# Residue replacements in a nanobody designed against a luciferase domain-containing protein

Target, a luciferase domain-containing protein or possibly one domain of it: MLLESLRQELLSWNGVSEHPHRFGGVEFRYKNKELGHLHGENLVDFPFPKLVRDELIQARLADPHHVLPNSGWVSFWIKGEQDIPHLLKLFKMQYDRITKK

Starting nanobody (VHH): QVQLVESGGGLVQPGGSLRLSCAASGFTGFILLMGWYRQAPGKQRELVARFLSIGATKYADSVKGRFTISGDNAKNTVYLQMNSLKPEDTAVYYCNARDLGDDVDDDGEDYWGQGTQVTVSS

Backbone model:
Amino acid sequence: MLLESLRQELLSWNGVSEHPHRFGGVEFRYKNKELGHLHGENLVDFPFPKLVRDELIQARLADPHHVLPNSGWVSFWIKGEQDIPHLLKLFKMQYDRITKK
Amino acid sequence: QVQLVESGGGLVQPGGSLRLSCAASGFTGFILLMGWYRQAPGKQRELVARFLSIGATKYADSVKGRFTISGDNAKNTVYLQMNSLKPEDTAVYYCNARDLGDDVDDDGEDYWGQGTQVTVSS
């Protein structure tokens, strides 16, 4: 329920699909490229280039990855439905980056 | 071929204002980062302001409160409103855009404009 509107919006984007992620998580892809993945209803991880990761962390729009803090990955810890618009912006930035190739 | 076209530079008195524009063309995709750098004679090029496509901005300390960067992502255009100009702001101002690839290890490719002269003098 909490993340259903996020899920439905993402799946409405051309070429986006949902796949199992390890440990019961859910991964969203554009074709064979990962946009990001969910761990339960509490955490989303995004694979960005390091430059984008650094800008997001500096602007306090995401956190360093919870396991790989020196990578391009970022984490966003979900507090509730009020975070969904921000999560959609992060997914959209990733989608636009990947699809513009 | 990507091109960045700056406009809006010129000569202005101290305390005056200028508005710089930079339009990107030749991109087939989405520009994630655009910004302005400046280089004064005898100095290294320095960041003035940067605009991340989701709305985040970053400013050099020396321009905070006086300069405002804004962007129109649909037009691949960034603007720099420069108010309360000082002689220390005299420099060539360069537009920059970063076009990023789809790999996490990809640093992307920087594009630079030719520069526009801003001169603040009485």

The site on the target comprised a helical stretch from Lys50 to Ala59 and a second helical surface from Lys89 to Ile98. Lys33 and Pro47 lay in strands, and Phe48, Pro49, Leu61 and Lys100 in loops. Residues are numbered sequentially along each chain, without an antibody numbering scheme.

Binding was never measured, and every structure and outcome here is a computational prediction. Each round made replacements in the running best and was compared with it, beginning with the starting nanobody, which had no reliably predicted binding mode.

## CDR3 and its surroundings

Round 1 combined D102R and V104A in CDR3, and the predicted effect was negative. The replacements reversed a charge and shortened a hydrophobic side chain. Neither version could be placed on the target with confidence, so no contact explained the difference.

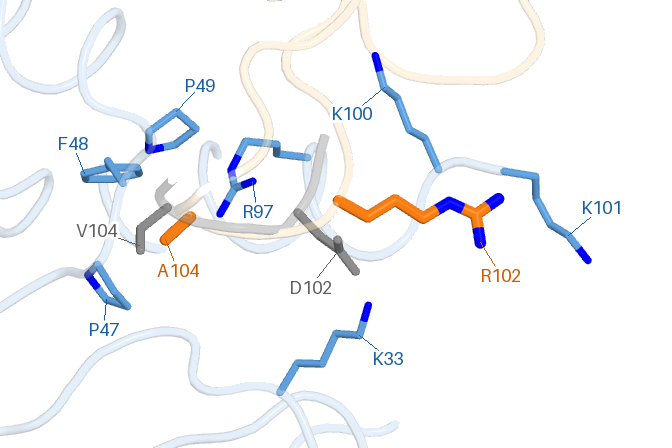
D102R and V104A near target Lys33, Phe48, Pro49 and Arg97, with old side chains in gray, new ones in orange and target residues in blue. In every panel, a dashed line is a polar contact in that particular model; a bond that most other predictions lack is treated as absent in the text.

Round 2 introduced D102P and V104L, which the calculation strongly favored. A defined complex emerged, in which binder Pro102 lay against target Ile98 and formed a backbone hydrogen bond with Arg97. Binder Leu104 rested on target Phe48 and Pro49. Proline may have stiffened the loop while leucine covered a nonpolar patch, although their contributions were not separated. This design became the running best.

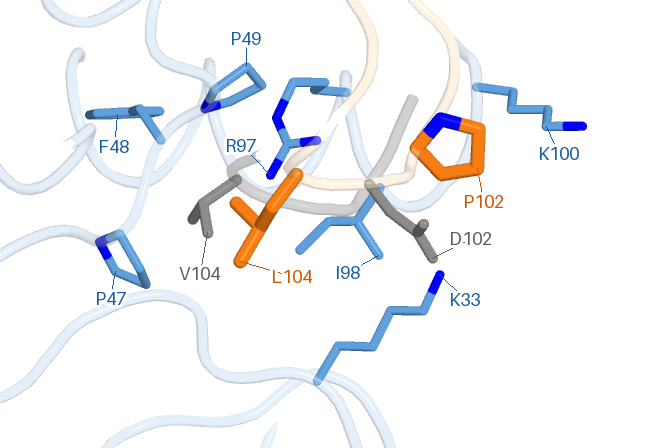
V104L and D102P with target Phe48, Pro49, Arg97 and Ile98.

In round 3, L32E in CDR1 and L104P in CDR3 together ranked worse. Binder Leu32 had touched target Leu51 and Val52, whereas glutamate lay against Arg97 and formed a salt bridge with Lys100. Binder Pro104 retained target Pro49 but lost Phe48, and contacts in CDR2 also shifted. The new ion pair apparently did not make up for the hydrophobic packing given up.

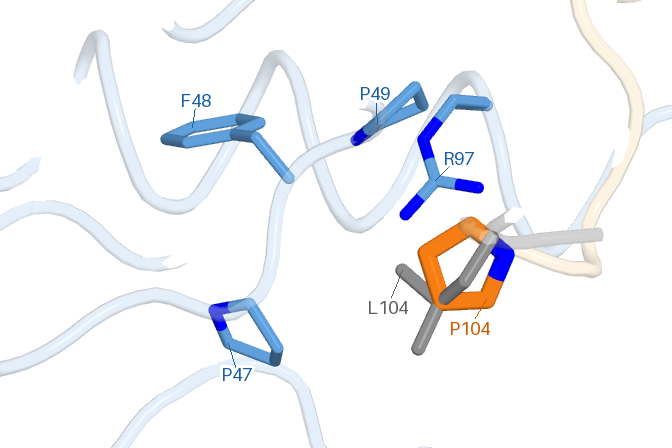
L104P beside target Pro47, Phe48, Pro49 and Arg97.

Round 4 tested R98M at the base of CDR3, which was predicted to destabilize the complex. Both binder Arg98 and the methionine lay against target Leu51, so the contacts did not account for the result.

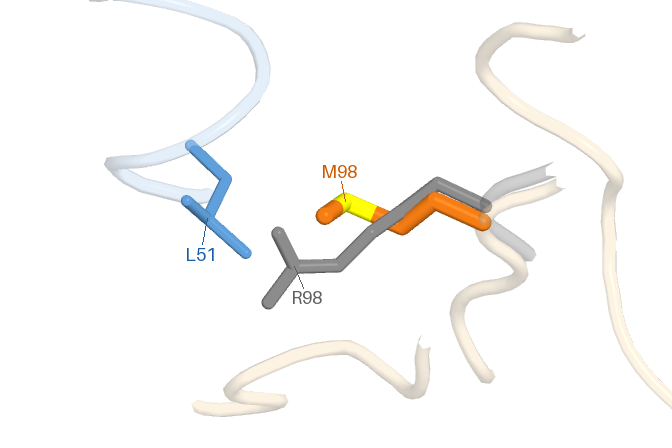
R98M next to target Leu51.

The CDR3 replacements D103W and D106I, made in round 5, were far inferior by the score. Binder Asp103 had only grazed target Lys33, Pro49 and Arg97, and Asp106 had grazed Pro49. With large hydrophobic residues in their place, the model no longer settled on a binding mode. The aspartates may have suited the basic surroundings or helped to shape the loop.

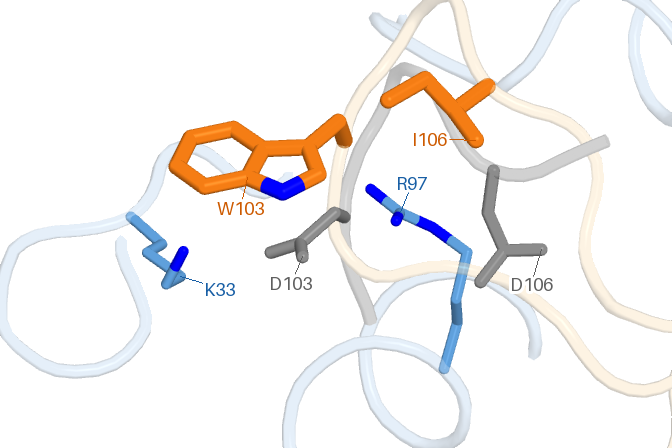
D103W and D106I with target Lys33 and Arg97.

## CDR2 and CDR3 along the helices

Round 6 paired I54N in CDR2 with G101Y in CDR3, and the predicted effect was strongly negative. Binder Ile54 had nestled against target Leu56, Lys89 and Leu90, while Gly101 had lain at the edge of Arg97. The variant could not be positioned reliably. A polar amide on a largely nonpolar patch, or an aromatic ring in place of a flexible glycine, could each have been responsible.

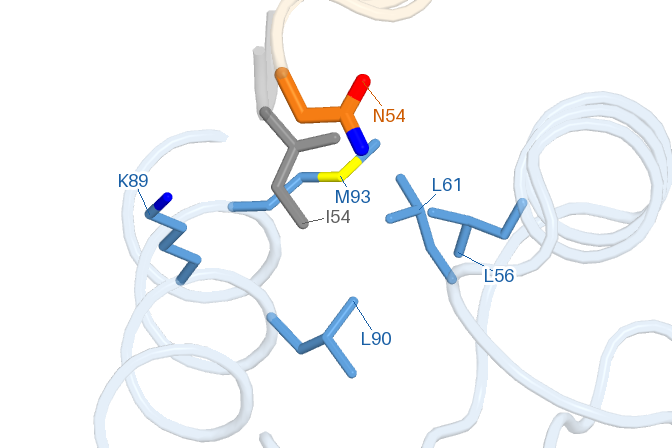
I54N among target Leu56, Leu61, Lys89, Leu90 and Met93.

R98A and P102R followed in round 7 and ranked far worse. Binder Arg98 had touched target Leu51, and Pro102 had engaged target Arg97 and Ile98, but no dependable complex remained after the change. Arginine at binder position 102 had now appeared in two unsuccessful pairs, possibly because it brought positive charge close to target Arg97 and Lys100.

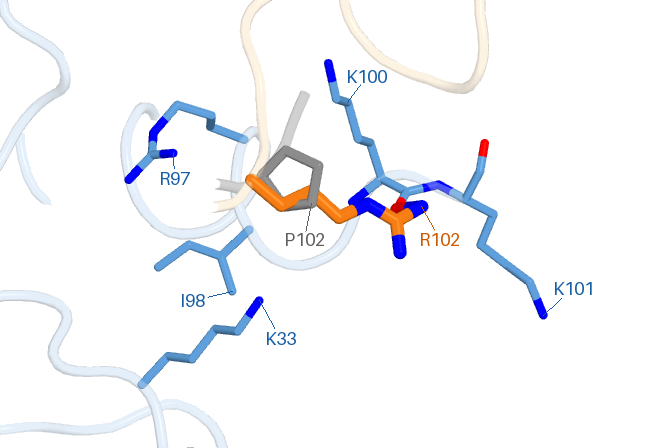
P102R near target Lys33, Arg97, Ile98 and Lys100.

Round 8 made the CDR2 replacement K58R, which was predicted to stabilize the complex. Binder Lys58 had only brushed target Gln58, whereas arginine lay against it and formed a salt bridge with Glu55. The longer reach and broad guanidinium group probably allowed this pairing. Elsewhere, binder Arg50 gained contact with target Glu55, and binder Leu32 traded target Leu51 for Met93 and Arg97, which binder Phe30 released. K58R was carried into the running best.

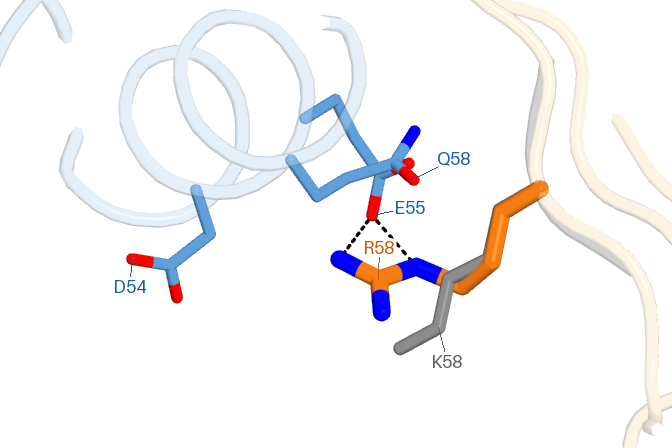
K58R with target Asp54, Glu55 and Gln58, the old binder laid onto the new pose.

## CDR1 and its neighbors on the helical face

In round 9, L32F in CDR1 was strongly disfavored by the calculation. Binder Leu32 had contacted target Met93 and Arg97, and the phenylalanine instead met Val52, Glu55 and Met93. Binder Phe30 gained packing, but binder Leu52 lost target Val52 and Met93, and binder Thr57 lost its backbone hydrogen bond with target Gln58. In this sequence context, the larger ring seemed to fit at the expense of CDR2.

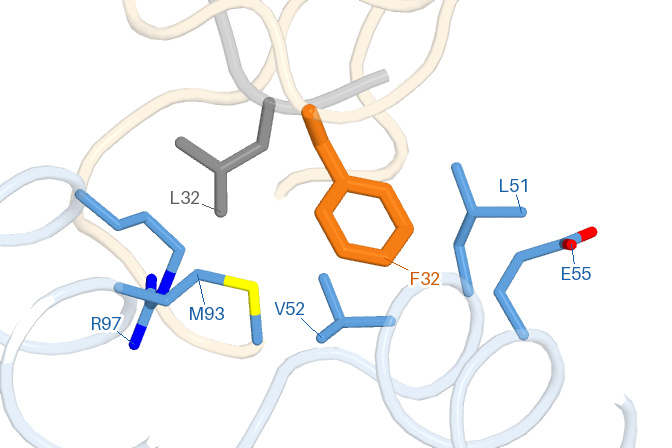
L32F among target Leu51, Val52, Glu55, Met93 and Arg97.

G29N, the CDR1 replacement of round 10, left the ranking essentially unchanged. Binder Gly29 had no persistent partner, and asparagine reached target Lys100. Touching a flexible lysine at the rim presumably added little, and the glycine was retained.

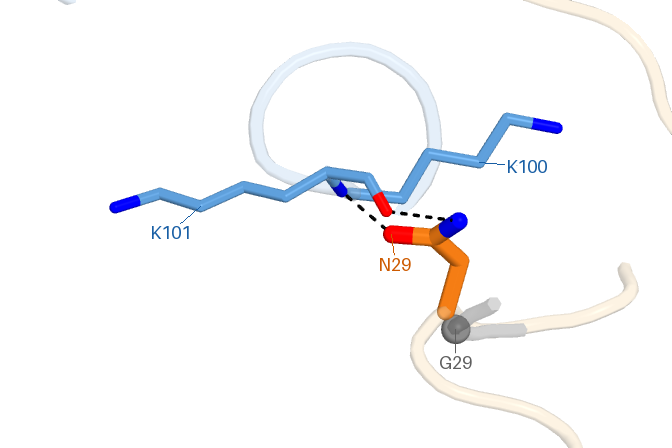
G29N beside target Lys100 and Lys101.

Round 11 combined S53A and T57N in CDR2, with a large negative predicted effect. Binder Ser53 had been in slight contact with target Met93, which alanine did not sustain. Binder Thr57 had formed a backbone hydrogen bond with target Gln58, but asparagine only skimmed that residue. Binder Arg98 also lost target Leu51. The original side chains may therefore have helped to hold the loop in position.

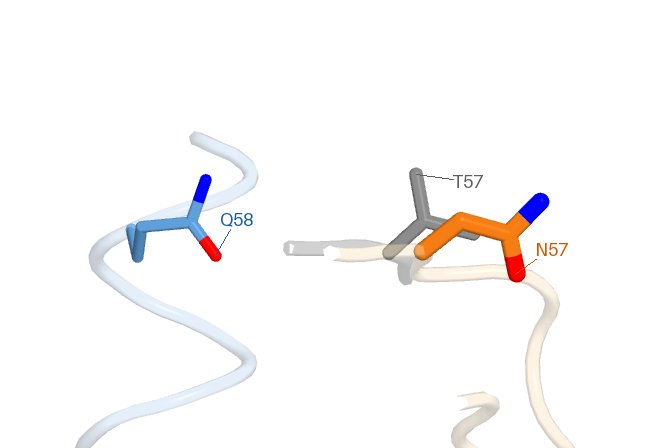
T57N next to target Gln58.

Round 12 introduced L32F together with L33Y, and the pair was superior by the score. Where binder Leu32 had touched target Met93 and Arg97, Phe32 spanned Leu51, Val52, Glu55 and Met93. Binder Leu33 had rested on target Leu51, whereas Tyr33 made only light contact with Leu51 and Glu55. Binder Phe30 regained target Met93 and Arg97, and binder Arg58 added a hydrogen bond to target Gln58, although binder Arg50 and Leu52 lost some packing.

Because L32F alone had fared poorly, the tyrosine evidently changed how the ring was accommodated, perhaps by making room at target Leu51. Both replacements entered the running best.

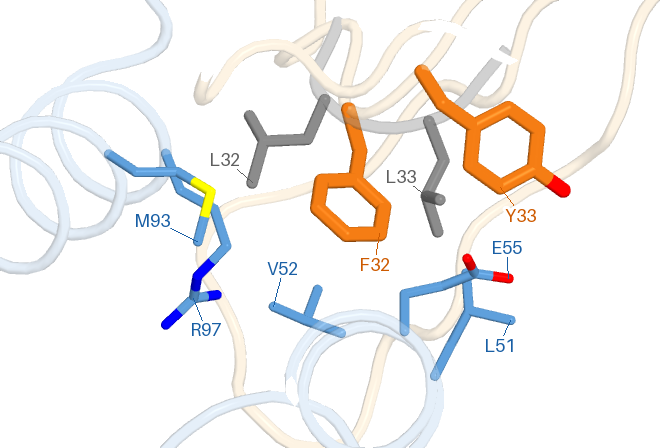
L32F and L33Y with target Leu51, Val52, Glu55, Met93 and Arg97.

The reversal F32L in round 13, which left binder Tyr33 in place, ranked worse. Leucine kept target Leu51 and Val52 but lost Glu55 and Met93. In CDR3, binder Gly101 lost its backbone hydrogen bond with target Arg97, and binder Asp107 lost its bond to the backbone of target Lys50. Tyr33 alone thus fell short of the pair, suggesting that the two aromatic residues worked together.

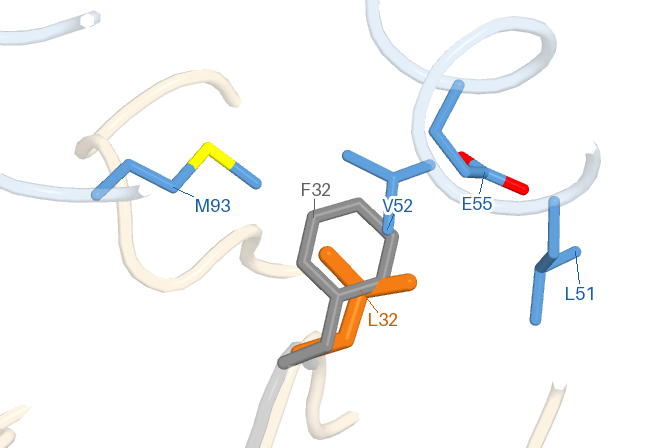
F32L near target Leu51, Val52, Glu55 and Met93.

## CDR3 and the edges of the site

Round 14 tested R98I, which was disfavored by the calculation. Like the arginine, isoleucine touched target Leu51. However, binder Asp107 lost its packing against that residue and its hydrogen bonds to the backbone of target Lys50 and Leu51. Since methionine had also ranked lower and alanine had been part of a poor pair, binder Arg98 may have helped to organize the acidic CDR3 loop.

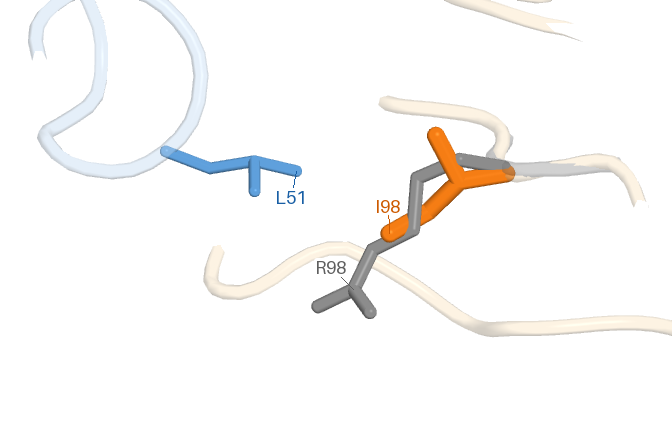
R98I beside target Leu51.

In round 15, L104V and D106Y together had a roughly neutral predicted effect and were not adopted. Binder Leu104 had covered target Pro47 and Phe48, and valine covered Phe48 and Pro49. Tyrosine at binder position 106 remained as peripheral to target Pro49 as the aspartate had been. Binder Asp103 lost its salt bridge with target Lys33 and its backbone hydrogen bond with Arg97, at no evident net cost.

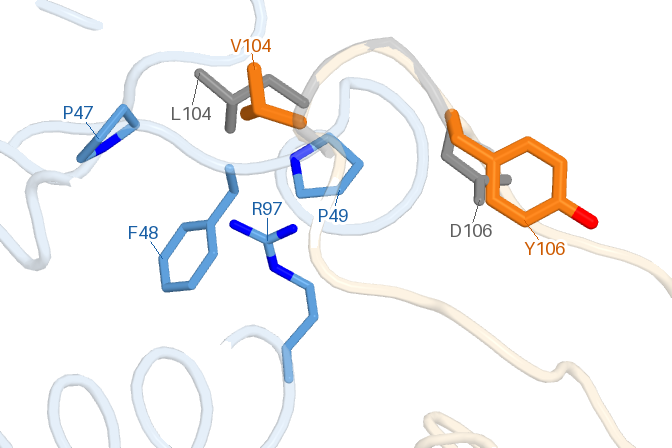
L104V and D106Y with target Pro47, Phe48, Pro49 and Arg97.

R58K and D103G, combined in round 16, were predicted to destabilize the complex. Binder Lys58 gave up the arginine's salt bridge with target Glu55 and its hydrogen bond to Gln58, which it now only brushed. Binder Gly103 preserved the backbone bond with target Arg97 but could not pair with Lys33. The result agreed with the benefit of arginine in round 8, although either replacement could have contributed.

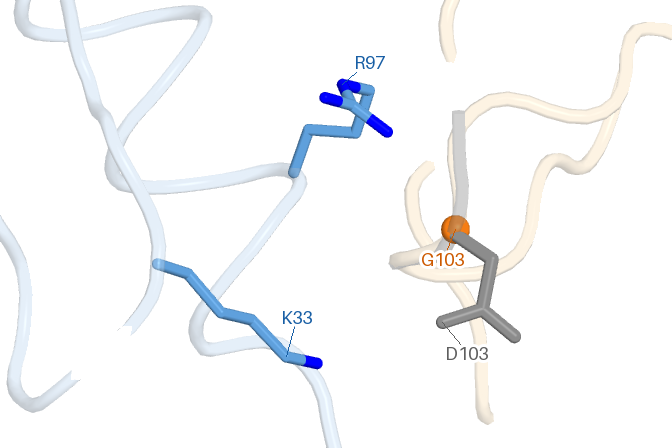
D103G near target Lys33 and Arg97.

Round 17 paired F30P in CDR1 with L104V, and the result was inferior by the score. Binder Phe30 had lain across target Met93, Asp96 and Arg97, whereas proline touched only Asp96 and Lys100. Valine kept the leucine's contacts with target Pro47 and Phe48, but binder Pro102 lost target Ile98 and Lys100. As valine had been tolerated in the pair of round 15, loss of the aromatic ring was the likelier cause, though it was not tested alone.

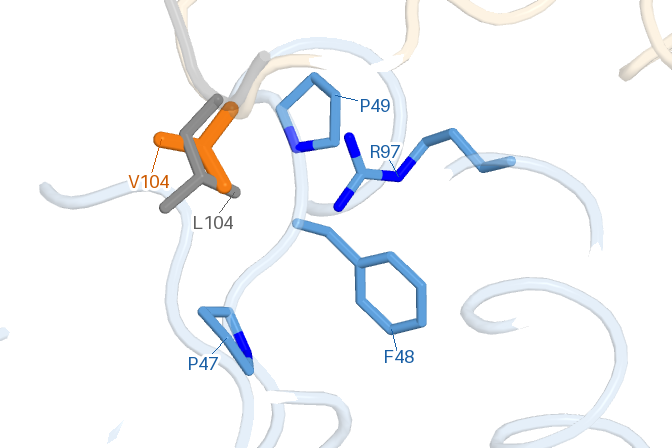
L104V beside target Pro47, Phe48, Pro49 and Arg97.

For I54L, the CDR2 replacement of round 18, the predicted effect was negative. Both isomers touched target Lys89 and Met93, but leucine exchanged Leu90 for Leu61. Binder Leu52 also lost target Glu55, and binder Pro102 lost target Lys100. Taken with round 6, this suggested that the patch responded to side-chain shape as well as hydrophobicity.

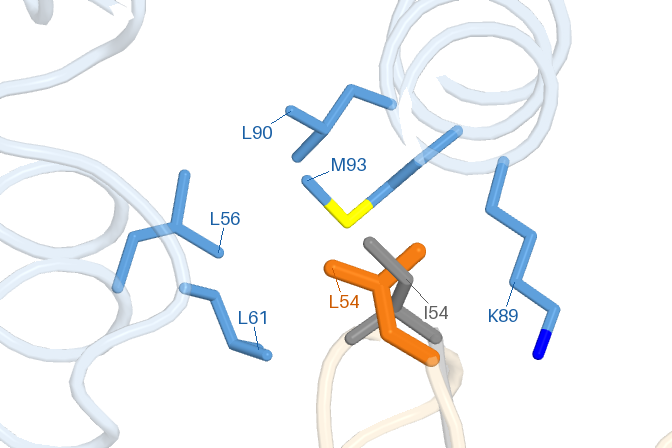
I54L among target Leu56, Leu61, Lys89, Leu90 and Met93.

## The complete interface

The best design overall came from round 12 and carried L32F, L33Y, K58R, D102P and V104L. It ranked far better than the starting nanobody, and its interface was predicted with confidence.

Final sequence: QVQLVESGGGLVQPGGSLRLSCAASGFTGFIFYMGWYRQAPGKQRELVARFLSIGATRYADSVKGRFTISGDNAKNTVYLQMNSLKPEDTAVYYCNARDLGPDLDDDGEDYWGQGTQVTVSS

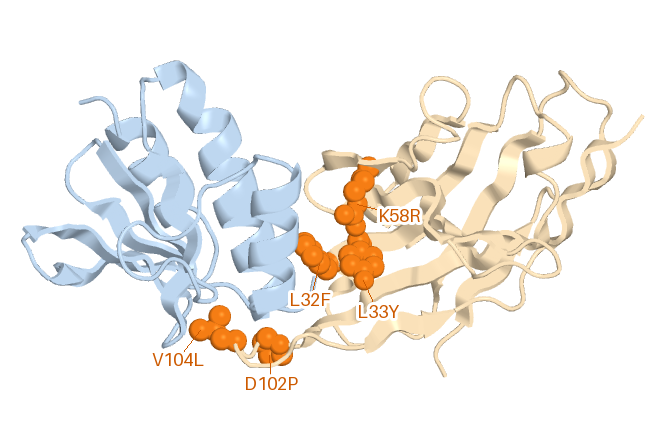
The whole final complex, with the target in pale blue, the binder in pale orange and side chains that differ from the start as orange spheres.

On the target's helical face, the predictions favored hydrophobic side chains of particular shapes. Binder Phe32 covered target Leu51, Val52 and Met93, but was beneficial only alongside Tyr33. Binder Phe30 lay across target Met93, Asp96 and Arg97, and binder Ile54 fitted against target Lys89, Leu90 and Met93. Target Glu55 was best served by arginine at binder position 58, which also reached target Gln58, while binder Arg50 supplied a further salt bridge and Leu52 added packing.

In CDR3, the predictions favored proline at position 102 against target Ile98, with the backbone of binder residues 101 to 103 bonded to target Arg97. An aliphatic residue at position 104 suited target Phe48. Binder Asp103 paired with target Lys33, binder Asp107 bonded to the backbone of target Lys50 and Leu51, and arginine was preferred at binder position 98.

The calculation disfavored hydrophobic substitutes for binder Arg98, lysine at 58, leucine at 54 and Phe32 without Tyr33. On the weaker evidence of paired replacements, it also argued against proline at 30, glutamate at 32, asparagine at 54, changes to Ser53 and Thr57, arginine at 102, and bulky residues at 101 or 103.